# Minibinder substitutions against a VapC family toxin

The surface that the binder covers is a largely nonpolar patch of helices and adjoining loops on a type II toxin-antitoxin system VapC family toxin from an Acidobacteriota bacterium. The binder is a 64-residue minibinder with three helices. All structures and effects on binding described here come from computer prediction, not from experiment.

Target sequence: MRILLDTHVLIWYLEGNQGLSRTNRQKIVDPDNEIFFSLAGFWEIAIKAGTNKLKISRSLSEILQQLSAQSIQVLNIQPGHILQLATLPFHHRDPFDRMMIAQAQVEFLPVLTHDSAFADYGIKLI

Starting binder sequence: SEEGRRERRYQRKRRGNKKLARTFVENGSLTLEDLMEFLEEMADDDDDDEYEDFDMFIGFAANA

Predicted complex (target, then binder):
């Protein structure tokens, strides 16, 4: 199955954080699953790590190496994603999350997240 | 002045995000490589508004 990770799930996975359940960790490591992460989430990490608003111990360079080593694919941002973002029915303060939701809608990707707010957009949650 | 410094910082961010949006329009996508180059060029900004760059990019890209 194809799975889009939100930013916190990715960080928990990479750092071995127990916030990510064993069942969900097993889904990420399963070689039959295709794992995706949004470029918007990568942008979020770059900005928030510098401000202490996102707790992460790794550099951007280390994260990129881990993504490649784990075969986690980065979703580029495309015009269709921006057009979809403009149509979102609910106001959401975090623009990175809004872009991830728009990408999940356009690409028909189930999202692995612990944020229940994603459920309001009619996307499949894992 | 502090207001003058904030305005100059804001205008630098606008110019950088507008350039990034132009790359996006020309290439038909924004890639990891494009973003990494942008982040390196903007690394010296000491800014508390973590959403401003992303919102600026979206605004420019949507209106291109």

Substitutions are always in the binder. Each mutant is built from and compared with the reference, the best design up to that point, which at first is the starting binder.

Mutant 1. Asp55Glu + Gly59Ala is predicted to be neutral, and the reference stays. In helix 3, Asp55 only grazes target Pro95, whereas the longer glutamate rests against it. Position 59 makes no lasting contact with the target as either glycine or alanine. The closer approach to the proline brings no evident benefit in this pair.

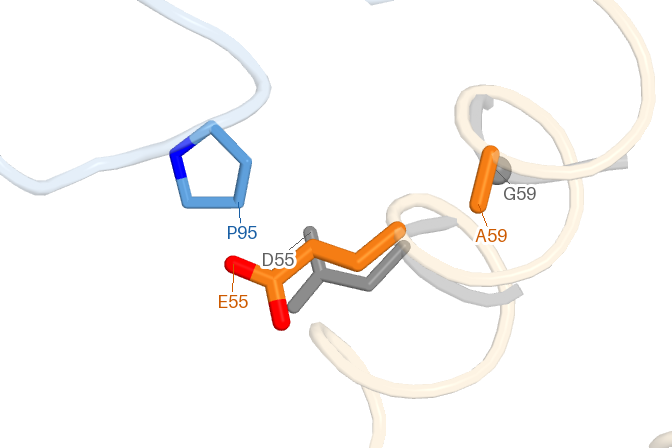
Asp55Glu + Gly59Ala near target Pro95, with old side chains in gray, new ones in orange and target residues in blue. These views use one predicted model apiece and draw its polar contacts as dashes; the text goes by what most predictions agree on, which may be fewer bonds.

Mutant 2. Ser29Leu + Met36Arg is predicted to weaken binding greatly and is dropped. Ser29, in the loop after helix 1, lightly touches target Ile77 and Gln78, while Met36 in helix 2 lies against target Phe42 and Leu64. The mutant cannot be placed reliably on the target. Putting a charge against those nonpolar residues is a plausible cause, but the loop substitution may also contribute.

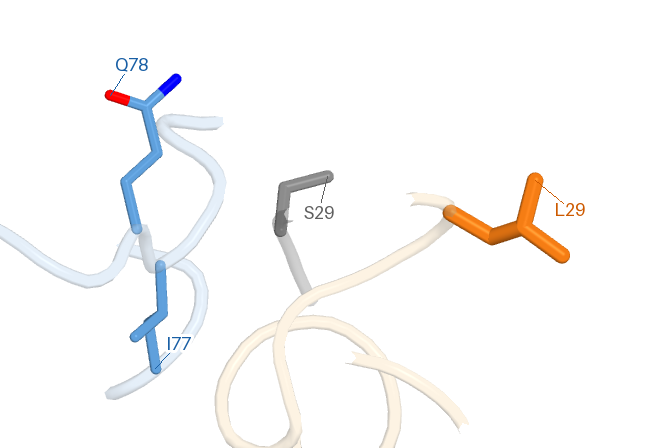
Ser29Leu beside target Ile77 and Gln78, with the mutant overlaid on the reference pose.

Mutant 3. Leu39His + Asp55Ser is disfavored by the calculation and is not kept. Binder Leu39, in helix 2, contacts target Ala46, and histidine reaches target Trp43 as well. Ser55 remains as marginal to target Pro95 as the aspartate, and binder Glu50 loses its packing against target Lys48. The polar imidazole may suit this nonpolar spot poorly despite its reach, although its effect is not isolated.

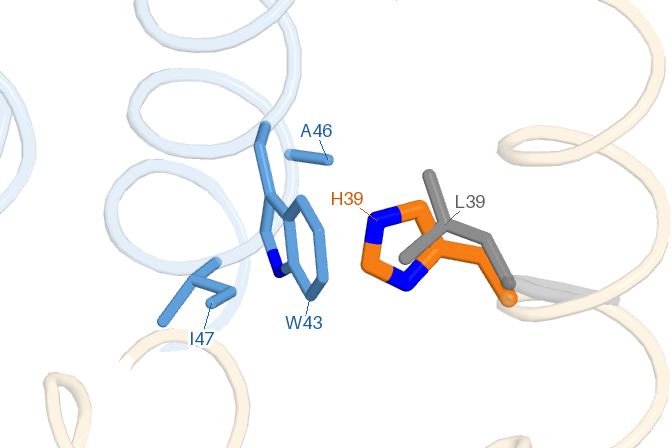
Leu39His with target Trp43, Ala46 and Ile47.

Mutant 4. Phe24Met + Leu30Phe gives a large predicted loss, so the reference is unchanged. Phe24 in helix 1 covers target Ile77, Gln78, Pro79 and Ile82, of which methionine here retains only Ile82. In the loop, Phe30 keeps the leucine's contacts with target Leu39 and Ile77, including the backbone hydrogen bond to Ile77, and adds target Trp43. Binder Ala61 also meets target Ile82. The bulkier ring at 30 may be crowding position 24 away from its partners.

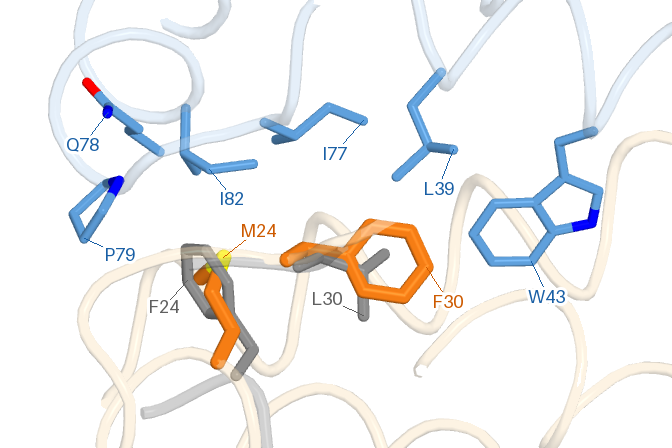
Phe24Met + Leu30Phe among target Leu39, Trp43, Ile77, Gln78, Pro79 and Ile82.

Mutant 5. Phe24Met + Asp55Tyr is predicted to strengthen binding and becomes the reference. With Leu30 in place, Met24 retains all of the phenylalanine's partners, which casts suspicion on Leu30Phe in mutant 4. Tyr55 lies against target Pro95, which the aspartate only skimmed, and aromatic rings generally pair well with proline. Binder Ala61 gains target Ile82, while packing is lost between binder Leu30, Met36 and Leu39 and target Ile77, Leu64 and Ala46, respectively. Neither substitution can be credited alone.

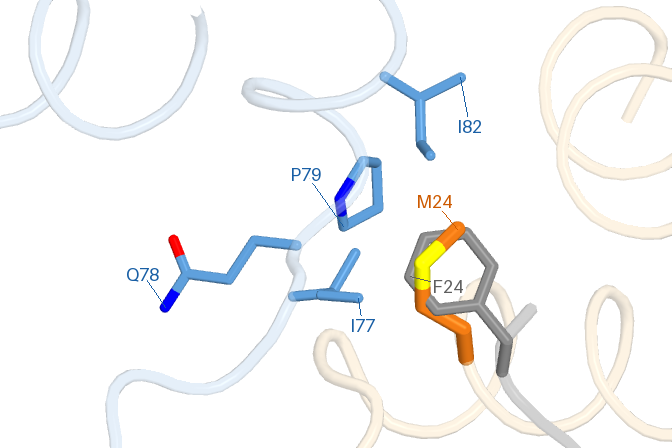
Phe24Met against target Ile77, Gln78, Pro79 and Ile82.

Mutant 6. With Glu50Pro the modelled interaction gets stronger, and this mutant takes over as the reference. Glu50, early in helix 3, forms a salt bridge with target Lys53. Proline gives that up and settles against target Ile47, while binder Tyr51 loses contact with target Asp94. An exposed salt bridge is often worth little, so nonpolar contact probably more than replaces it. Proline may also stiffen the start of the helix.

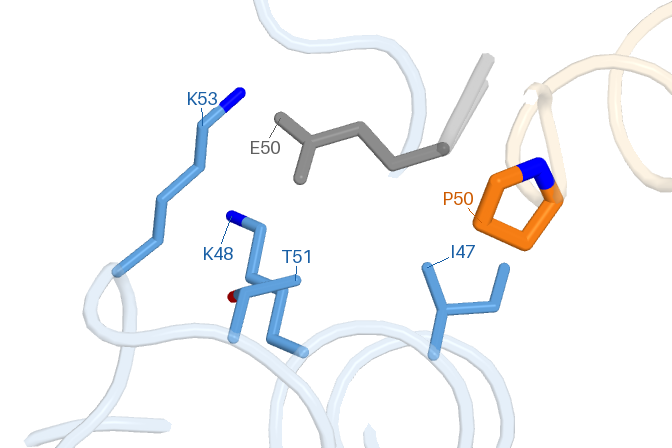
Glu50Pro near target Ile47, Lys48, Thr51 and Lys53.

Mutant 7. Asp53Phe is predicted to be strongly deleterious and is discarded. At this helix 3 position, aspartate and phenylalanine alike make only glancing contact with target Trp43, and binder Pro50 gains a contact with target Lys53. The contacts do not explain a loss this large, though they show that the added ring finds no snug site on the target.

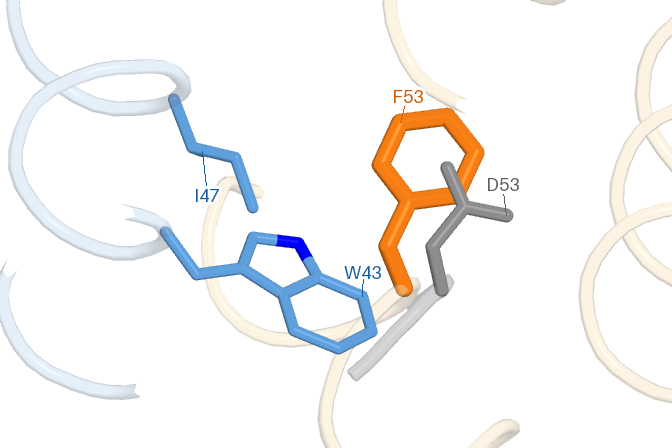
Asp53Phe with target Trp43 and Ile47.

Mutant 8. Met24Arg + Leu35Pro is heavily disfavored by the calculation, and the reference stands. Met24 normally covers the target stretch from Ile77 to Ile82, and Leu35 in helix 2 sits against target Leu39 and Trp43. No dependable binding position emerges for the mutant. Either substitution could be responsible: arginine brings charge to a mostly nonpolar patch, and proline within a helix removes a backbone hydrogen bond.

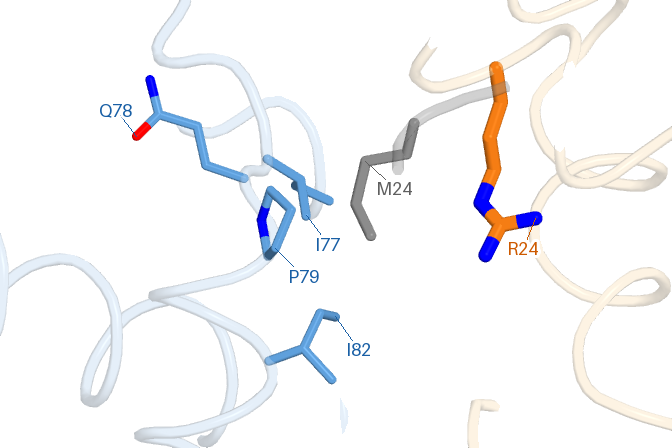
Met24Arg near target Ile77, Gln78, Pro79 and Ile82, with the mutant superimposed on the reference pose.

Mutant 9. Leu32Phe + Tyr51Gln is a predicted gain, and both substitutions enter the reference. In helix 2, Phe32 keeps the leucine's contacts with target Leu39, Phe42 and Leu64 and extends to target Leu60. Binder Leu35 now reaches target Phe42 too. In helix 3, Tyr51 lies against target Ile47, Lys48 and Phe96, whereas glutamine contacts Pro95 and Phe96. Fuller filling of the nonpolar site around position 32 is a reasonable explanation, but the glutamine's share is unknown.

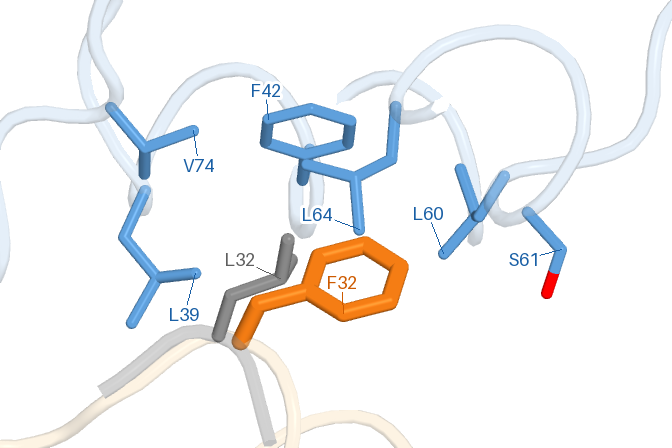
Leu32Phe among target Leu39, Phe42, Leu60, Ser61, Leu64 and Val74.

Mutant 10. Ser29Asp + Leu39Glu makes the modelled interaction much weaker and is not carried forward. Where Ser29 only brushes the target loop, Asp29 touches and hydrogen-bonds to target Asn76. Binder Leu39 is loosely in contact with target Trp43, Ala46 and Leu60, and glutamate stays near only Ala46 and Leu60. Binder Met42 gains target Trp43, while binder Phe57 loses target Ile77. The cost of a carboxylate in nonpolar surroundings may outweigh the new hydrogen bond, consistent with the histidine at 39 in mutant 3.

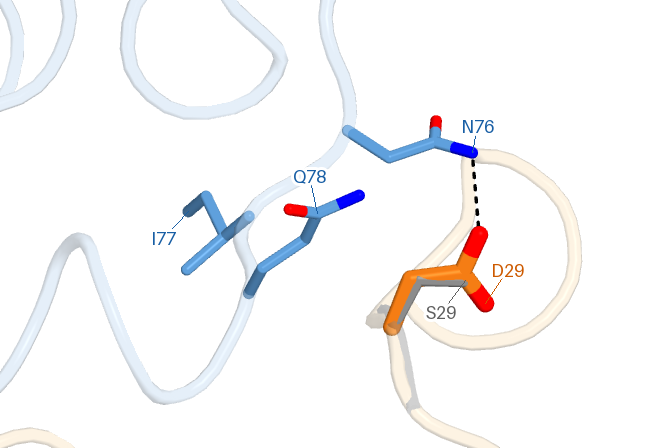
Ser29Asp beside target Asn76, Ile77 and Gln78.

Mutant 11. Leu30Lys + Phe57Lys is predicted to weaken binding severely and is set aside. Leu30 rests on target Leu39 and makes the backbone hydrogen bond to target Ile77, while Phe57 in helix 3 spans target Trp43 and Ile77. The calculation cannot dock the mutant with confidence. Both lysines replace hydrophobic side chains central to the interface, where a charge is probably hard to accommodate.

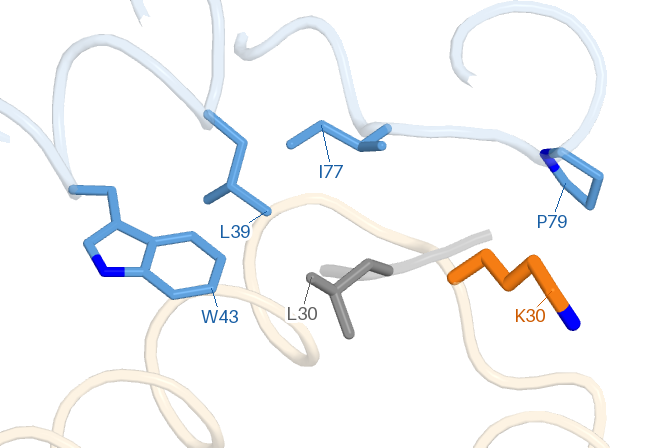
Leu30Lys near target Leu39, Trp43, Ile77 and Pro79, with the mutant laid over the reference pose.

Mutant 12. Leu20Tyr + Ala62Leu is a predicted loss, and the reference is retained. Leu20 in helix 1 contacts target Trp43, but tyrosine has no stable partner on the target. Late in helix 3, Ala62 just reaches target Ile82, while leucine lies against Ile82, Leu83 and Ala86. Binder Ile58 gains target Ile82, and binder Phe57 loses target Ile77. Added contact at the edge apparently does not make up for what is lost nearer the center.

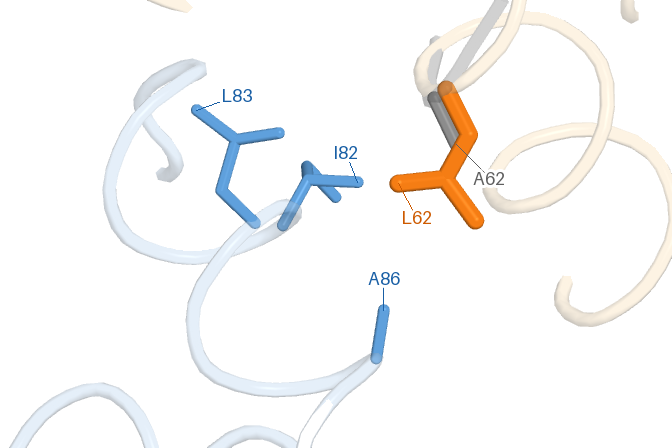
Ala62Leu against target Ile82, Leu83 and Ala86.

Mutant 13. Val25Ala + Gly28Pro is strongly disfavored by the calculation and is dropped. Alanine loses the faint contact that Val25, in helix 1, has with target Pro79. In the loop, proline skims target Gln78 and Pro79 just as glycine does. Binder Met24 loses target Gln78, binder Leu30 regains packing with target Ile77, and binder Phe57 shifts from target Ile77 to Ile82. The turn may need a backbone conformation that proline cannot adopt, though the alanine's part is unresolved.

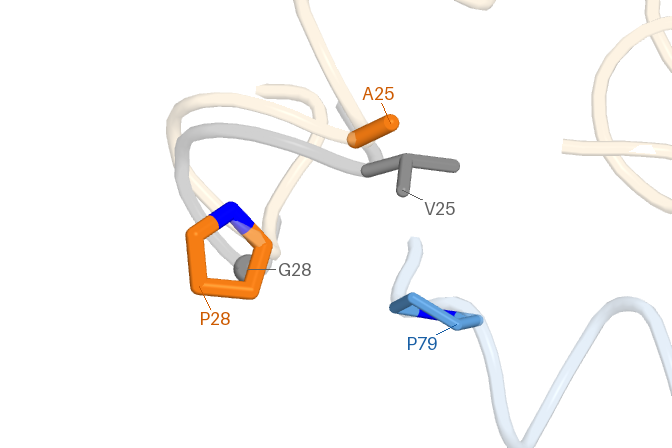
Val25Ala + Gly28Pro near target Pro79.

Mutant 14. Gly28Leu is predicted to be highly deleterious, leaving the reference as it is. Leucine has only light contact with target Ile77 and Pro79, in place of the glycine's with Gln78 and Pro79. Again binder Leu30 gains packing with target Ile77 as binder Phe57 loses it. This single substitution supports the inference that the loop depends on backbone angles that glycine adopts most easily.

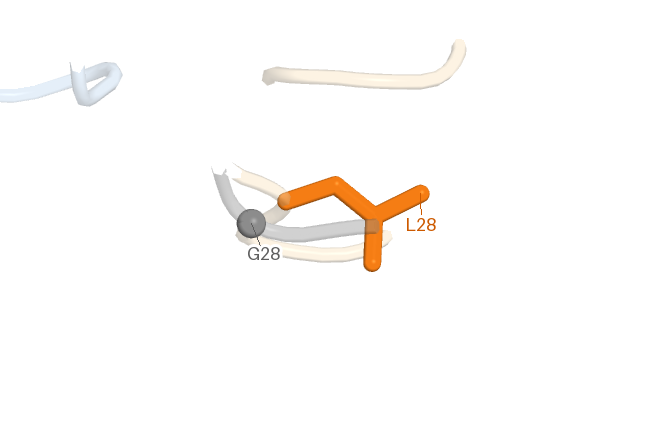
Gly28Leu, with no target residue near enough to be drawn.

Mutant 15. With Phe38Ile + Asp53Asn the modelled interaction gets weaker, and the pair is not adopted. Phe38 in helix 2 lies against target Trp43, whereas the shorter, branched isoleucine makes no persistent contact. Asn53 stays at the fringe of that tryptophan, as the aspartate does. Loss of the aromatic contact is the likelier cause.

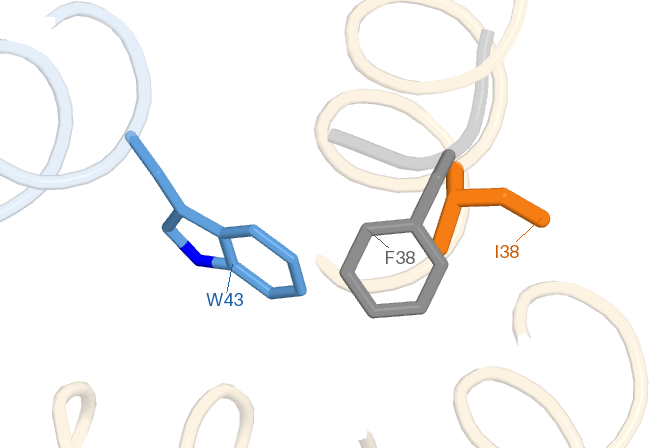
Phe38Ile beside target Trp43.

Mutant 16. Val25Ile + Tyr55Leu leaves predicted binding about the same, so the reference stays. Isoleucine firms up the valine's slight contact with target Pro79, and leucine rests on target Pro95 as the tyrosine does. Unless opposing effects cancel, position 55 does not need an aromatic ring, and extra bulk at 25 adds little.

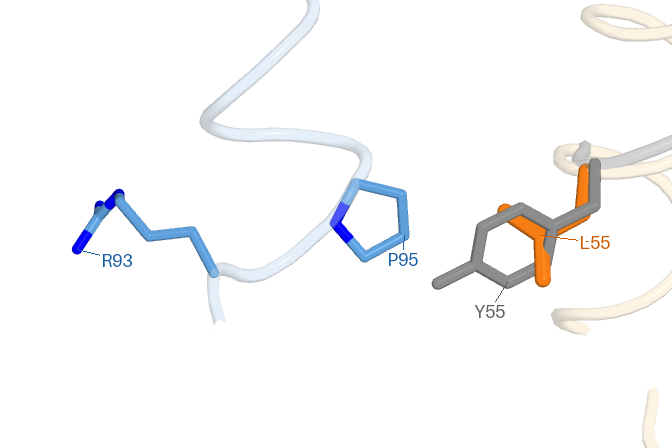
Tyr55Leu near target Arg93 and Pro95.

Mutant 17. Asp53Asn is predicted to be neutral and is not retained. Both side chains only graze target Trp43. The charge at binder position 53 thus seems dispensable, with a small polar residue tolerated where phenylalanine is not. The result also points to Phe38Ile as the source of the predicted loss in mutant 15.

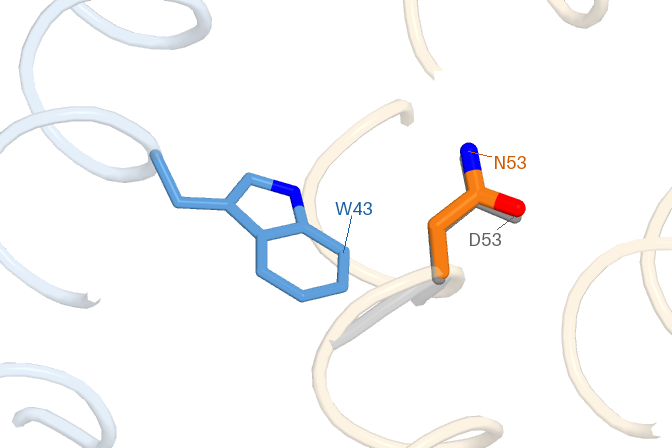
Asp53Asn beside target Trp43.

Mutant 18. Met24Leu is neither favored nor disfavored by the calculation, and Met24 is kept. Leucine covers target Ile77, Gln78, Pro79 and Ile82 just as methionine does, although binder Phe57 loses target Ile77. The site appears to accept nonpolar side chains of more than one shape.

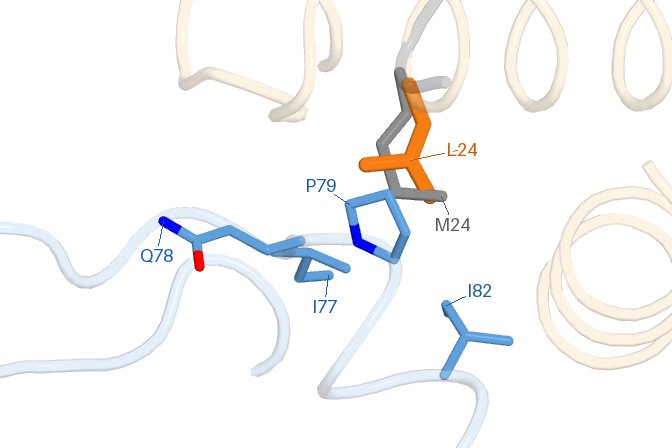
Met24Leu against target Ile77, Gln78, Pro79 and Ile82.

The best design overall is mutant 9, which differs from the start by Phe24Met + Leu32Phe + Glu50Pro + Tyr51Gln + Asp55Tyr. It is predicted to bind much more strongly than the starting binder, and its interface is modelled with confidence.

Final binder sequence: SEEGRRERRYQRKRRGNKKLARTMVENGSLTFEDLMEFLEEMADDDDDDPQEDFYMFIGFAANA

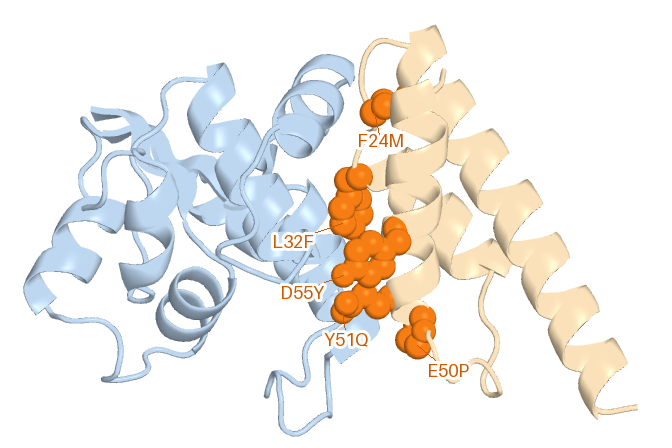
The whole final complex, with the target in pale blue, the binder in pale orange and the side chains that differ from the start as orange spheres.

The predictions favor a binder that surrounds target Trp43 with hydrophobic side chains, here Leu20, Leu35, Phe38, Phe54 and Phe57. They favor a large nonpolar residue at binder position 32, against target Leu39, Phe42, Leu60 and Leu64, and methionine or leucine at 24, over target Ile77 to Ile82. In the binder loop they favor Gly28, along with Leu30, whose backbone hydrogen-bonds to target Ile77. In helix 3, the preferred arrangement puts Pro50 against target Ile47, Gln51 and Phe54 against target Pro95 and Phe96, and tyrosine or leucine at 55 on target Pro95.

The clearest things to avoid are replacing binder Gly28, putting phenylalanine at 53 and shortening Phe38 to isoleucine. On the less certain evidence of paired substitutions, the predictions also disfavor charge at binder positions 24, 30, 36, 39 and 57, histidine at 39, aromatic rings at 20 and 30, and proline within helix 2. An added contact or hydrogen bond does not by itself bring a predicted gain, particularly when the nonpolar center of the interface is disturbed.